# Side-chain choices in a minibinder against an ABC transporter protein

The target was a putative ABC transport system ATP-binding protein from Eubacteriales, possibly a single domain of it. Its binding site spanned helices, loops and strands, mixing aromatic and aliphatic side chains with charged ones.

Target sequence: MKEIFKTENLRFLNMLSYKDIAIPRTGMTFIKGPSGAGKSSLLKLLNASASPSSGSIYYEGKELESFDTVELRKEVILIGQSVYLFDESIEENFRLYYSYRDLPAPDEETMLSYLRLCEADFGLLKSCVSLSGGERQRVYIAIYLSFLPKVLLLDEPTSALDLKTARMLLKNLKEFAAEKEMTMIVVSHDDALAEEFSDHLVSITREEA

Starting minibinder, 72 residues: MKKDKEMFRKGFENTIKYGIEKDKKLARKFLKELEKIPDDDKKSFFALVKRAHQFMGGAPVNMFDADKLPKQ

Predicted starting complex, target first:
């Protein structure tokens, strides 16, 4: 099994030391560990949103720091809990985010297919103003998933969902990732969902200074 | 659009504090631009957000949530 990410002696800030981690190229990997262990920080390190204090991150066998960050972030997408959608319709948000990449927007059937996959088919004309934070996150996931990134990093994608919807979302994402040979890395506080849906589990621990 | 600007202001501020050096420089520039945009100037705000995505590879608010960083 070839890893898409590998870390060596990774430290962040003066408090986080990570054991060496290897994340497989395909499938859904869950990051688990106690609150404050640096789960969300690890996601920021993997897409170069933050720099390690020391140690190395390898993406596809090359040091992460060797990549152009704008191009890297098109392939390795981080979706945090707080996402921004314009106060426009869902369809207009699709069009705006595609325009940022100088790409023609997908047709409406394609937009709807991604929204359904993400449990976010609220209607293309629905204003994003009226969406909850969790609904906004899922619309945002649908938009960025449609770019077919190599890696999708998801920070607590199910935290605002009832269990039935959370299971449906994770099932759909896991199946899509397998079909497209996409890597998904998920931070979740729900250990039961992590056990149920992970192809791989990475445990991190809080180390004492 | 006042709360949207607040989200982006916080994102740029977090980037200035915790981001990589290239992003810090860009975030300082964009924060200054954001502060000059009136709350009712939707067009200028959308243009700033577009430039942030293009030059930084993502929206700062989506790239960095300091509330999730471990405490010192």
């Amino acid at each position: 099994m070839k890893e898409i990410f590998k870390t060596e002696n990774l430290r962040f800030l003066n408090m986080l030391s990570y054991k060496d981690i290897a994340i497989p190229r395909t499938g859904m990997t869950f990051i688990k560990g106690p609150s404050g262990a640096g789960k969300s920080s690890l996601l920021k390190l993997l897409n170069a949103s933050a720099s390690p204090s020391s140690g190395s991150i390898y993406y596809e066998g090359k040091e992460l720091e060797s990549f152009d960050t704008v191009e890297l972030r098109k392939e390795v997408i981080l979706i945090g809990q707080s996402v921004y959608l314009f106060d426009e319709s869902i369809e207009e948000n699709f069009r705006l985010y595609y325009s940022y990449r100088d790409l023609p927007a997908p047709d409406e059937e394609t937009m709807l297919s991604y929204l359904r996959l993400c449990e976010a088919d609220f209607g293309l004309l629905k204003s994003c103003v009226s969406l909850s934070g969790g609904e906004r996150q899922r619309v945002y996931i649908a938009i960025y998933l449609s770019f077919l990134p190599k890696v999708l990093l998801l920070d607590e994608p199910t935290s605002a969902l009832d269990l039935k919807t959370a299971r449906m979302l994770l099932k759909n994402l896991k199946e899509f990732a397998a079909e497209k040979e996409m890597t998904m890395i998920v931070v979740s506080h729900d250990d039961a969902l992590a056990e149920e849906f992970s192809d791989h589990l990475v445990s991190i621990t809080r180390e004492e200074a | 659009m006042k709360k949207d600007k607040e989200m982006f202001r916080k994102g740029f501020e977090n980037t200035i504090k915790y981001g990589i050096e290239k992003d810090k420089k860009l975030a300082r520039k964009f924060l200054k631009e954001l502060e000059k945009i009136p709350d009712d100037d939707k067009k200028s705000f959308f243009a700033l957000v577009k430039r942030a995505h293009q030059f930084m590879g993502g929206a700062p608010v989506n790239m960095f949530d300091a509330d999730k960083l471990p405490k010192q």

All structures and changes in binding described here came from computational prediction, and none was measured at the bench. Each mutant was compared with the parent sequence, meaning the best design up to that point. Substituted positions always refer to the binder.

## The helical face of the binder

The first mutant combined M to V at position 56 with N to T at position 62. In helix 3, M56 had made a backbone hydrogen bond to target R73, while N62 in helix 4 had rested against target Y140 and hydrogen-bonded to it. The pair was expected to reduce affinity. V56 only grazed target V70, and T62 lay against target L78. The lost hydrogen bonds may have mattered, though neither substitution was tested alone.

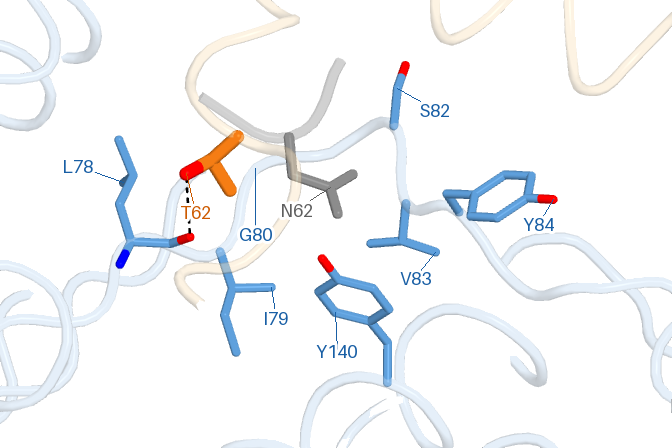
N to T at position 62, with the old side chain gray, the new one orange, and target residues including L78 and Y140 blue. These views use one predicted model apiece and draw its polar contacts as dashes; the text goes by what most predictions agree on, which may be fewer bonds.

Next came F to Y at position 8 and F to N at position 45. F8 in helix 1 had packed against target Y84, which F45 only brushed. Predicted affinity fell. The binder shifted, leaving Y8 in faint contact with target F86 and N45 without a steady partner. Both substitutions added polarity, which may have disturbed hydrophobic packing.

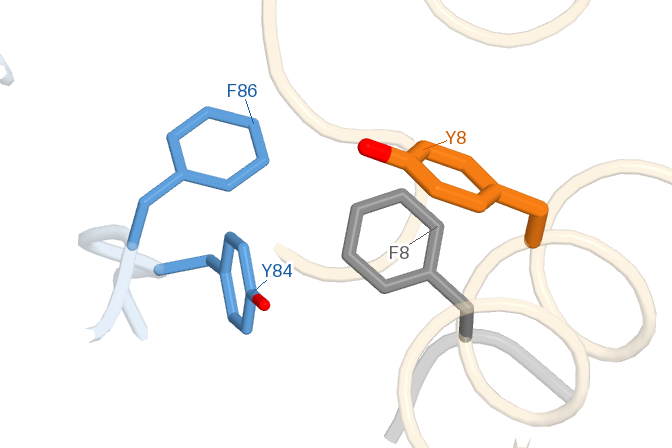
F to Y at position 8, beside target Y84 and F86.

G to L at position 19 was paired with F to V at position 46. The loop residue G19 had skimmed target S49, and F46 in helix 3 had leaned on target F86 and L96. This mutant was expected to reduce affinity greatly. It could not be placed reliably on the target, so its contacts offered no explanation.

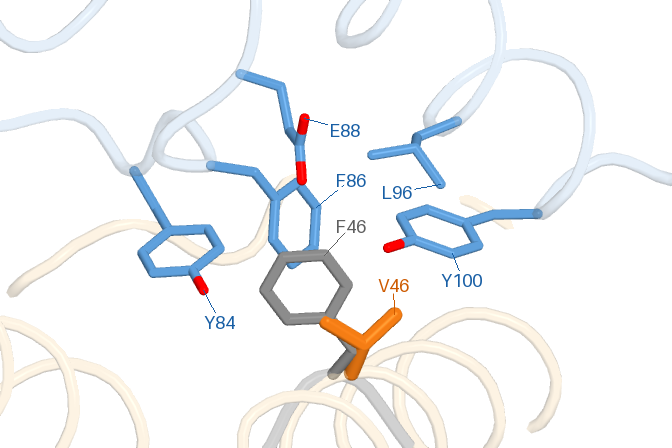
F to V at position 46, with target F86, E88 and L96.

M to V at position 56 returned alongside K to R at position 68. M56 had its backbone bond to target R73, whereas K68 scarcely reached target Q81. A reduction in affinity was expected. The binder moved, V56 again lacked the bond to R73, and R68 found no lasting contact. Valine branches close to the backbone and suits helices less well than methionine, a possible cost in both mutants that carried it at 56.

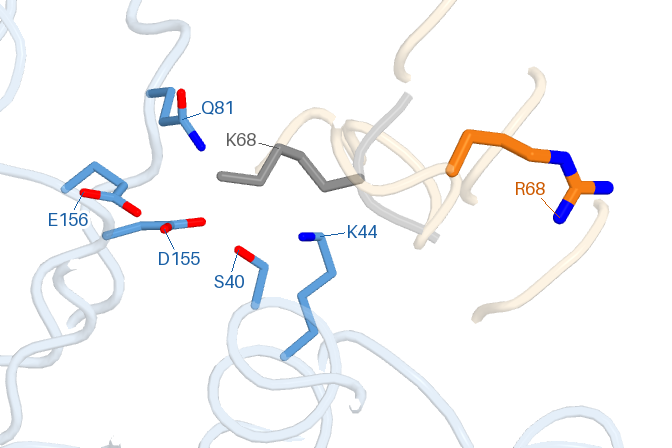
K to R at position 68, with target K44, Q81 and D155.

## Helix 4 and the middle of the site

N to F at position 62 replaced the asparagine that had hydrogen-bonded to target Y140. This single substitution was expected to enhance affinity, and it entered the parent sequence. The ring settled against target N47, S49, R73 and L78. Its broad surface probably filled space that neither asparagine nor threonine could, outweighing the lost hydrogen bond.

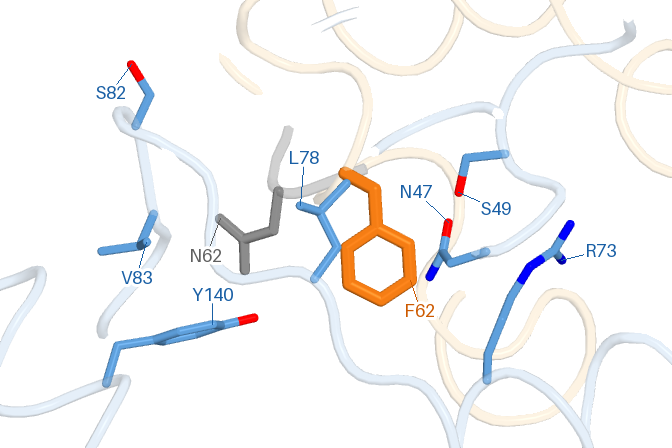
N to F at position 62, among target N47, S49, R73, L78 and Y140.

On that background, A to V at position 59 accompanied F to M at position 64. A59 had just reached target R73, and F64 had lain across target S82, V83 and Y84. Affinity was expected to rise, and both substitutions were carried forward. V59 packed against target S49 and R73, M64 kept contact with Y84, and binder V61 now met V83 and Y84. Valine may have filled a gap while flexible methionine made room for V61, but their contributions could not be separated.

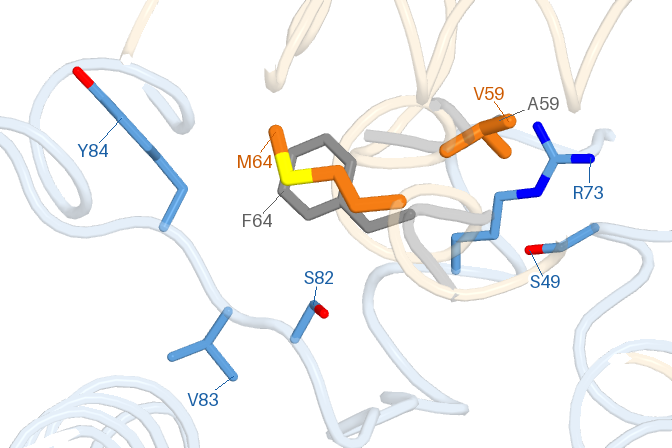
A to V at position 59 and F to M at position 64, with target S49, R73 and Y84.

M to L at position 63 altered a residue nestled against target K44 and S49. The substitution was expected to reduce affinity. Leucine kept those partners, but binder V61 lost target V83 and binder D65 lost its hydrogen bond to the backbone of target S82. The branched side chain perhaps nudged helix 4 out of place.

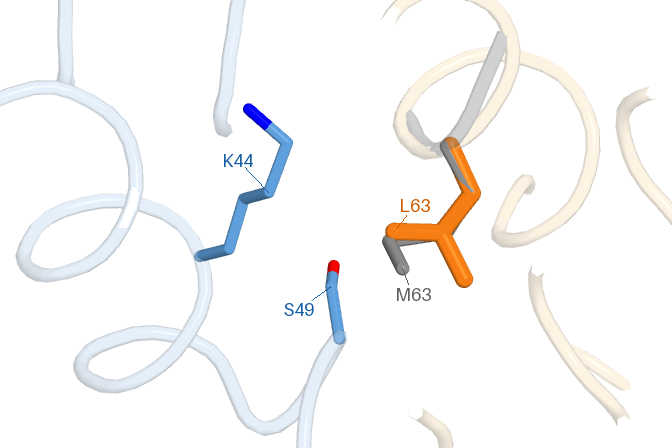
M to L at position 63, beside target K44 and S49.

## Helix 1, the loops and the rim

Another mutant joined D to L at position 4 with I to T at position 20. D4 had packed against and hydrogen-bonded to target Y84, close to the like-charged target D87, and I20 had rested on target S51. Together they were expected to lower affinity. L4 retained only the packing, and T20 made glancing contact with target A48 and S51. Any relief of charge repulsion apparently failed to repay these losses.

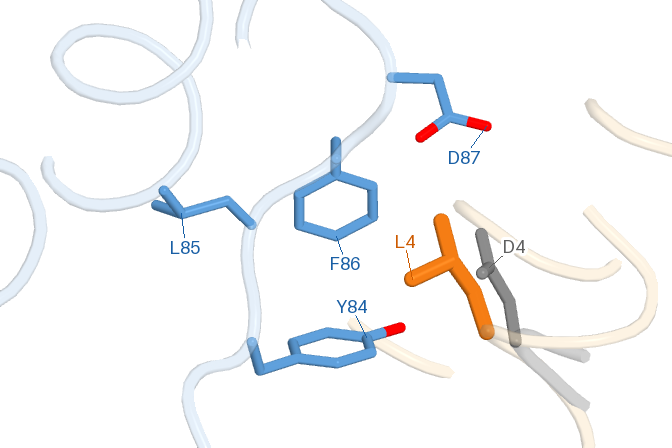
D to L at position 4, near target Y84 and D87.

G to L at position 19 was then combined with K to V at position 50. G19 had lightly touched target S49, A50 and S51, and binder K50 had lain along target Y100. A large drop in affinity was expected. No dependable binding arrangement emerged, as with the earlier L19 mutant. The loop may need glycine's small size or backbone freedom, although each mutant also changed a contact residue in helix 3.

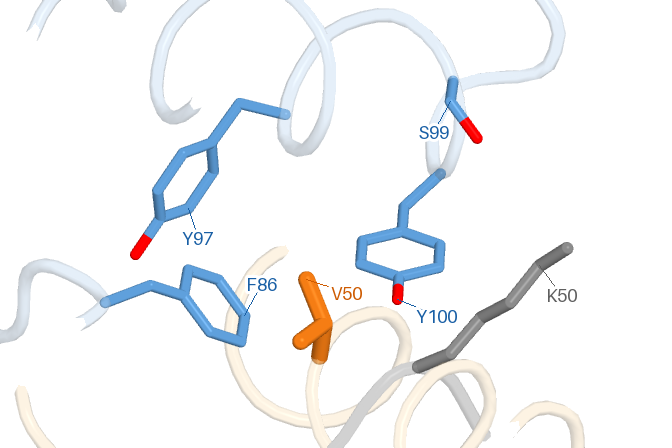
K to V at position 50, with target F86, Y97 and Y100.

In the binder's tail, L to T at position 69 replaced a leucine tucked against target F12, S41 and K44. This alone was expected to reduce affinity sharply. Threonine held no stable contact, and the binder shifted, its V59 and V61 losing target S49 and V83, respectively. Leucine likely served as a hydrophobic anchor that a shorter, polar residue could not supply.

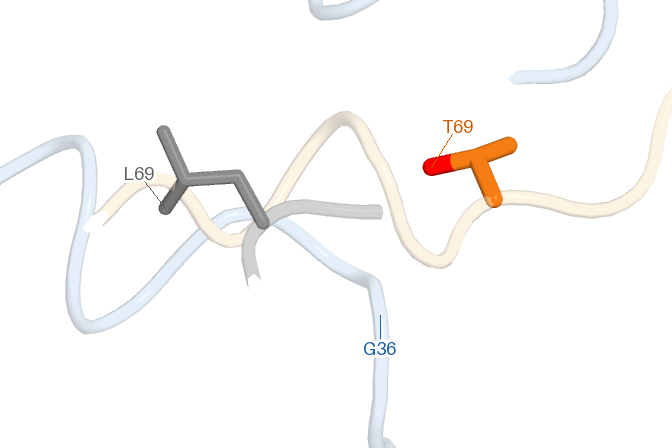
L to T at position 69, with the old binder overlaid on the new pose and target G36 drawn.

## Around target K44

A to D at position 66 put an acid where alanine had grazed target K44. The expected effect was weaker binding. Aspartate formed no salt bridge or other steady contact, and binder F46, V59 and V61 each lost some packing. Its poorer helix propensity, or repulsion from binder D65, may have unsettled helix 4.

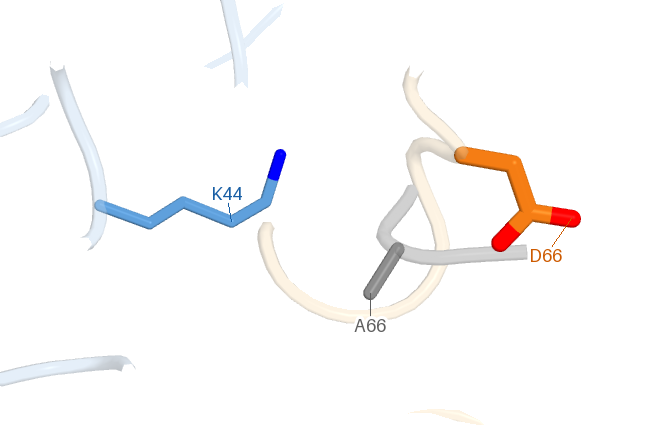
A to D at position 66, with target K44.

D to H at position 65 came with A to E at position 66. D65 had formed a salt bridge with target K44 and hydrogen bonds to the backbone of target Q81 and S82, despite lying near target D155. A66 had only brushed K44. The combination was expected to reduce affinity. H65 merely skimmed K44 and S82, and E66 had no consistent partner. Loss of the aspartate's polar network was a plausible cause, though an acid at 66 may also have contributed.

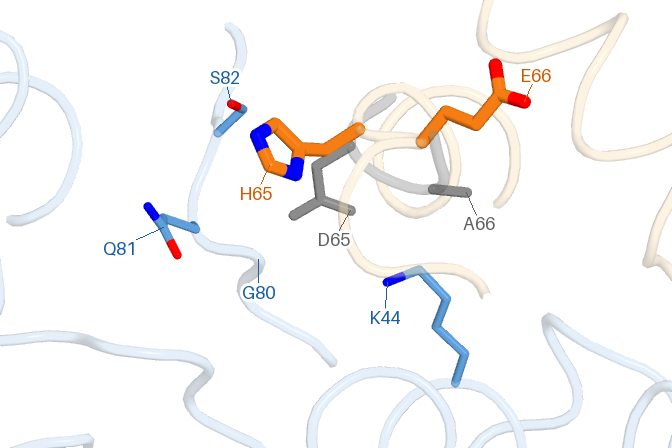
D to H at position 65 and A to E at position 66, with target K44, Q81 and S82.

## The target's aromatic patches and their surroundings

Y to Q at position 18 changed a helix 1 residue that had covered target F12 and L13 and shared a backbone-to-backbone hydrogen bond with target S51. Modelled affinity declined. Glutamine preserved these contacts, but binder D65 lost its salt bridge to target K44 and binder M64 left target Y84. An aromatic ring presumably suited the greasy patch better than an amide did.

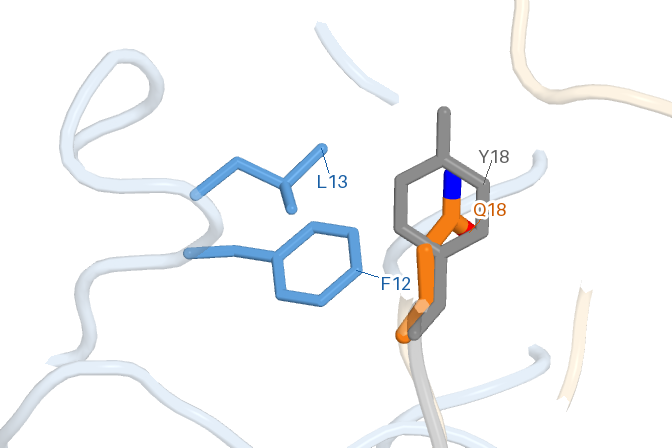
Y to Q at position 18, beside target F12 and L13.

M to S at position 56 was tested with V to A at position 61. M56 had bonded through the backbone to target R73, and V61 had pressed against target V83 and Y84. The pair was expected to reduce affinity substantially. S56 kept the backbone bond, but A61 lost hold of the target, and binder Y18 parted from target F12 and S51. The missing valine packing was a likely contributor, although losing methionine's bulk could also have mattered.

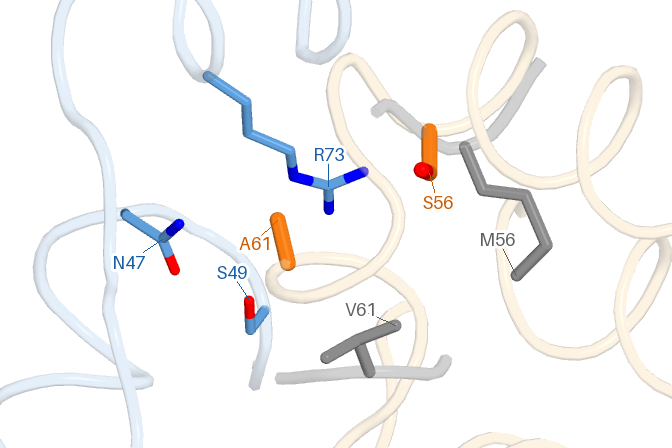
V to A at position 61 and M to S at position 56, with the old binder overlaid on the new pose and target N47, S49 and R73 drawn.

Within helix 3, F to Y at position 46 accompanied F to K at position 55. F46 had sat against target F86 and E88, while F55 had hardly reached target V70. These substitutions were expected to enhance affinity, and both joined the parent sequence. Y46 kept the ring's contacts, reached target L96 and hydrogen-bonded to E88, while binder Q54 engaged target Y100. K55 stayed marginal. The new hydroxyl offered a reasonable explanation, but a contribution from lysine could not be excluded.

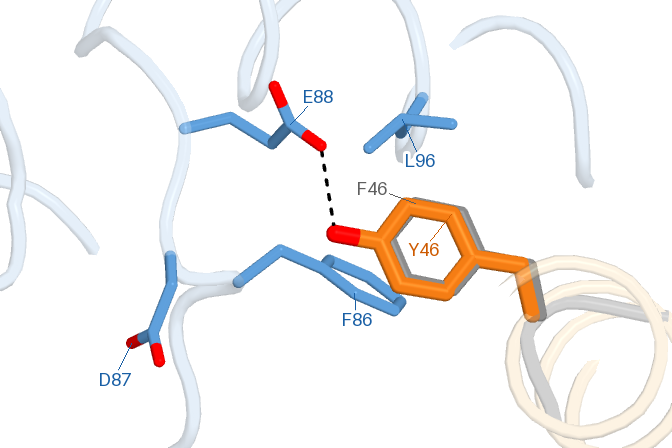
F to Y at position 46, among target F86, E88 and L96.

H to F at position 53 was coupled with K to E at position 71. H53 had packed against target Y97 and Y100, and K71 had glanced off target M15. Affinity was expected to stay about the same, so the parent sequence was retained. F53 met the same tyrosines, suggesting that either ring could serve. E71 gained a backbone-to-backbone hydrogen bond with target G36, while binder Q54 lost its bond to Y100, so opposing effects may have cancelled.

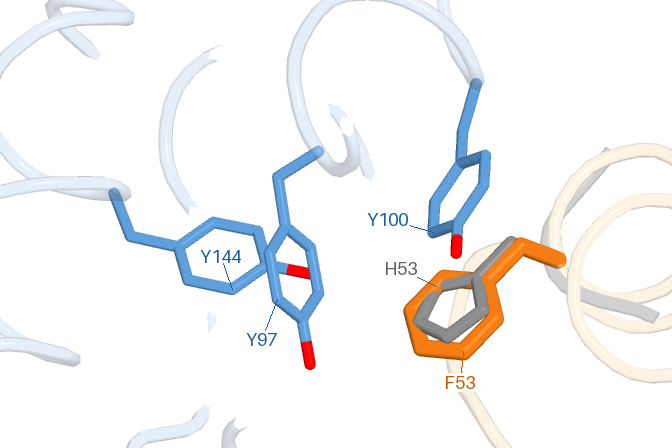
H to F at position 53, with target Y97, Y100 and Y144.

K to G at position 71 removed the side chain that had lightly touched target M15. This was expected to reduce affinity. Glycine just reached target G36, and binder Y46 lost contact with target L96. The local contacts explained little, but since the mutant with glutamate here had held level, added flexibility in the tail seemed a likelier cause than lost charge.

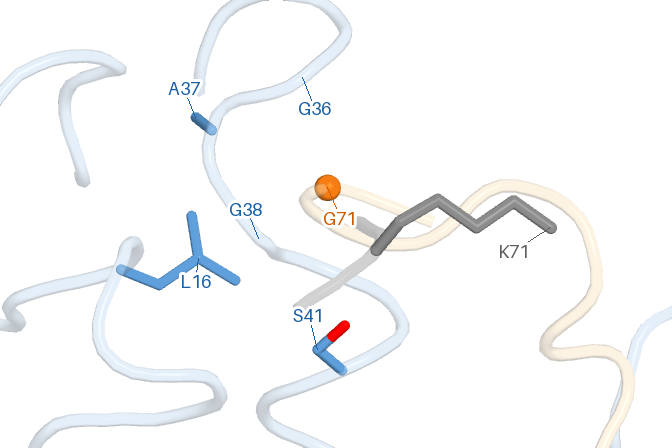
K to G at position 71, with the old binder overlaid on the new pose and target L16, G36 and S41 drawn.

D to H at position 4 was paired with D to Y at position 23. D4 had hydrogen-bonded to target Y84 near target D87, and D23 in helix 2 had formed a salt bridge with target R73. Lower affinity was expected. Yet H4 hydrogen-bonded to Y84 and D87, and Y23 to target T69 and R73, each with added packing. These gains left the result unexplained, though the lost salt bridge or binder V61's lost contact with target Y140 may have outweighed them.

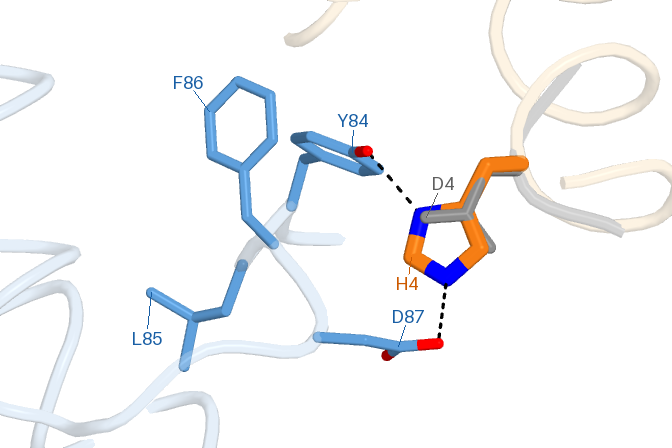
D to H at position 4, beside target Y84, F86 and D87.

## The interface as a whole

The best design carried F to Y at position 46, F to K at position 55, A to V at position 59, N to F at position 62 and F to M at position 64. It was expected to bind far more strongly than the starting design, and its interface was predicted with confidence.

Final sequence: MKKDKEMFRKGFENTIKYGIEKDKKLARKFLKELEKIPDDDKKSFYALVKRAHQKMGGVPVFMMDADKLPKQ

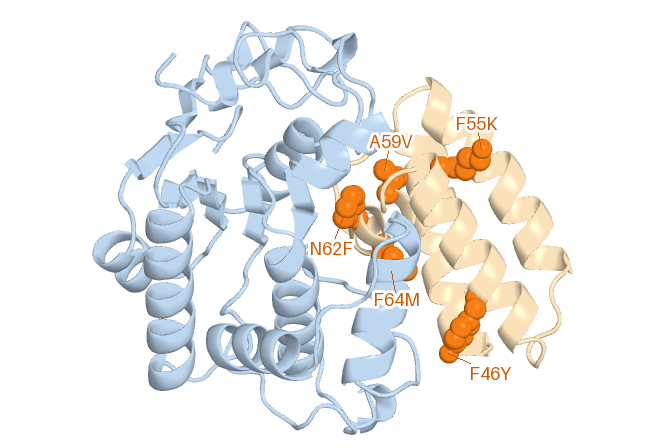
The final complex, with the target pale blue, the binder pale orange, and side chains that differ from the start as orange spheres.

The predictions favored a closely fitted hydrophobic helix 4, with an aromatic ring at binder position 62 against target N47, R73 and L78, and methionine over leucine at 63. Valines at 59 and 61 and methionine at 64 were supported only by paired substitutions. Around target F12, the preferred binder residues were leucine at 69 and tyrosine at 18. Helix 3 did best with tyrosine at 46, facing target F86 and E88, together with lysine at 55, while either histidine or phenylalanine appeared acceptable at 53. The top design also kept aspartates at 4, 23 and 65, paired respectively with target Y84, R73 and K44.

The predictions disfavored smaller polar residues at binder positions 18 and 69, acids at 66 and glycine at 71. With less certainty, because other substitutions came along, they also argued against leucine at 19 and shorter side chains at 46, 50, 56 and 61. New local contacts did not ensure higher predicted affinity, and many disfavored mutants also loosened packing elsewhere on the interface.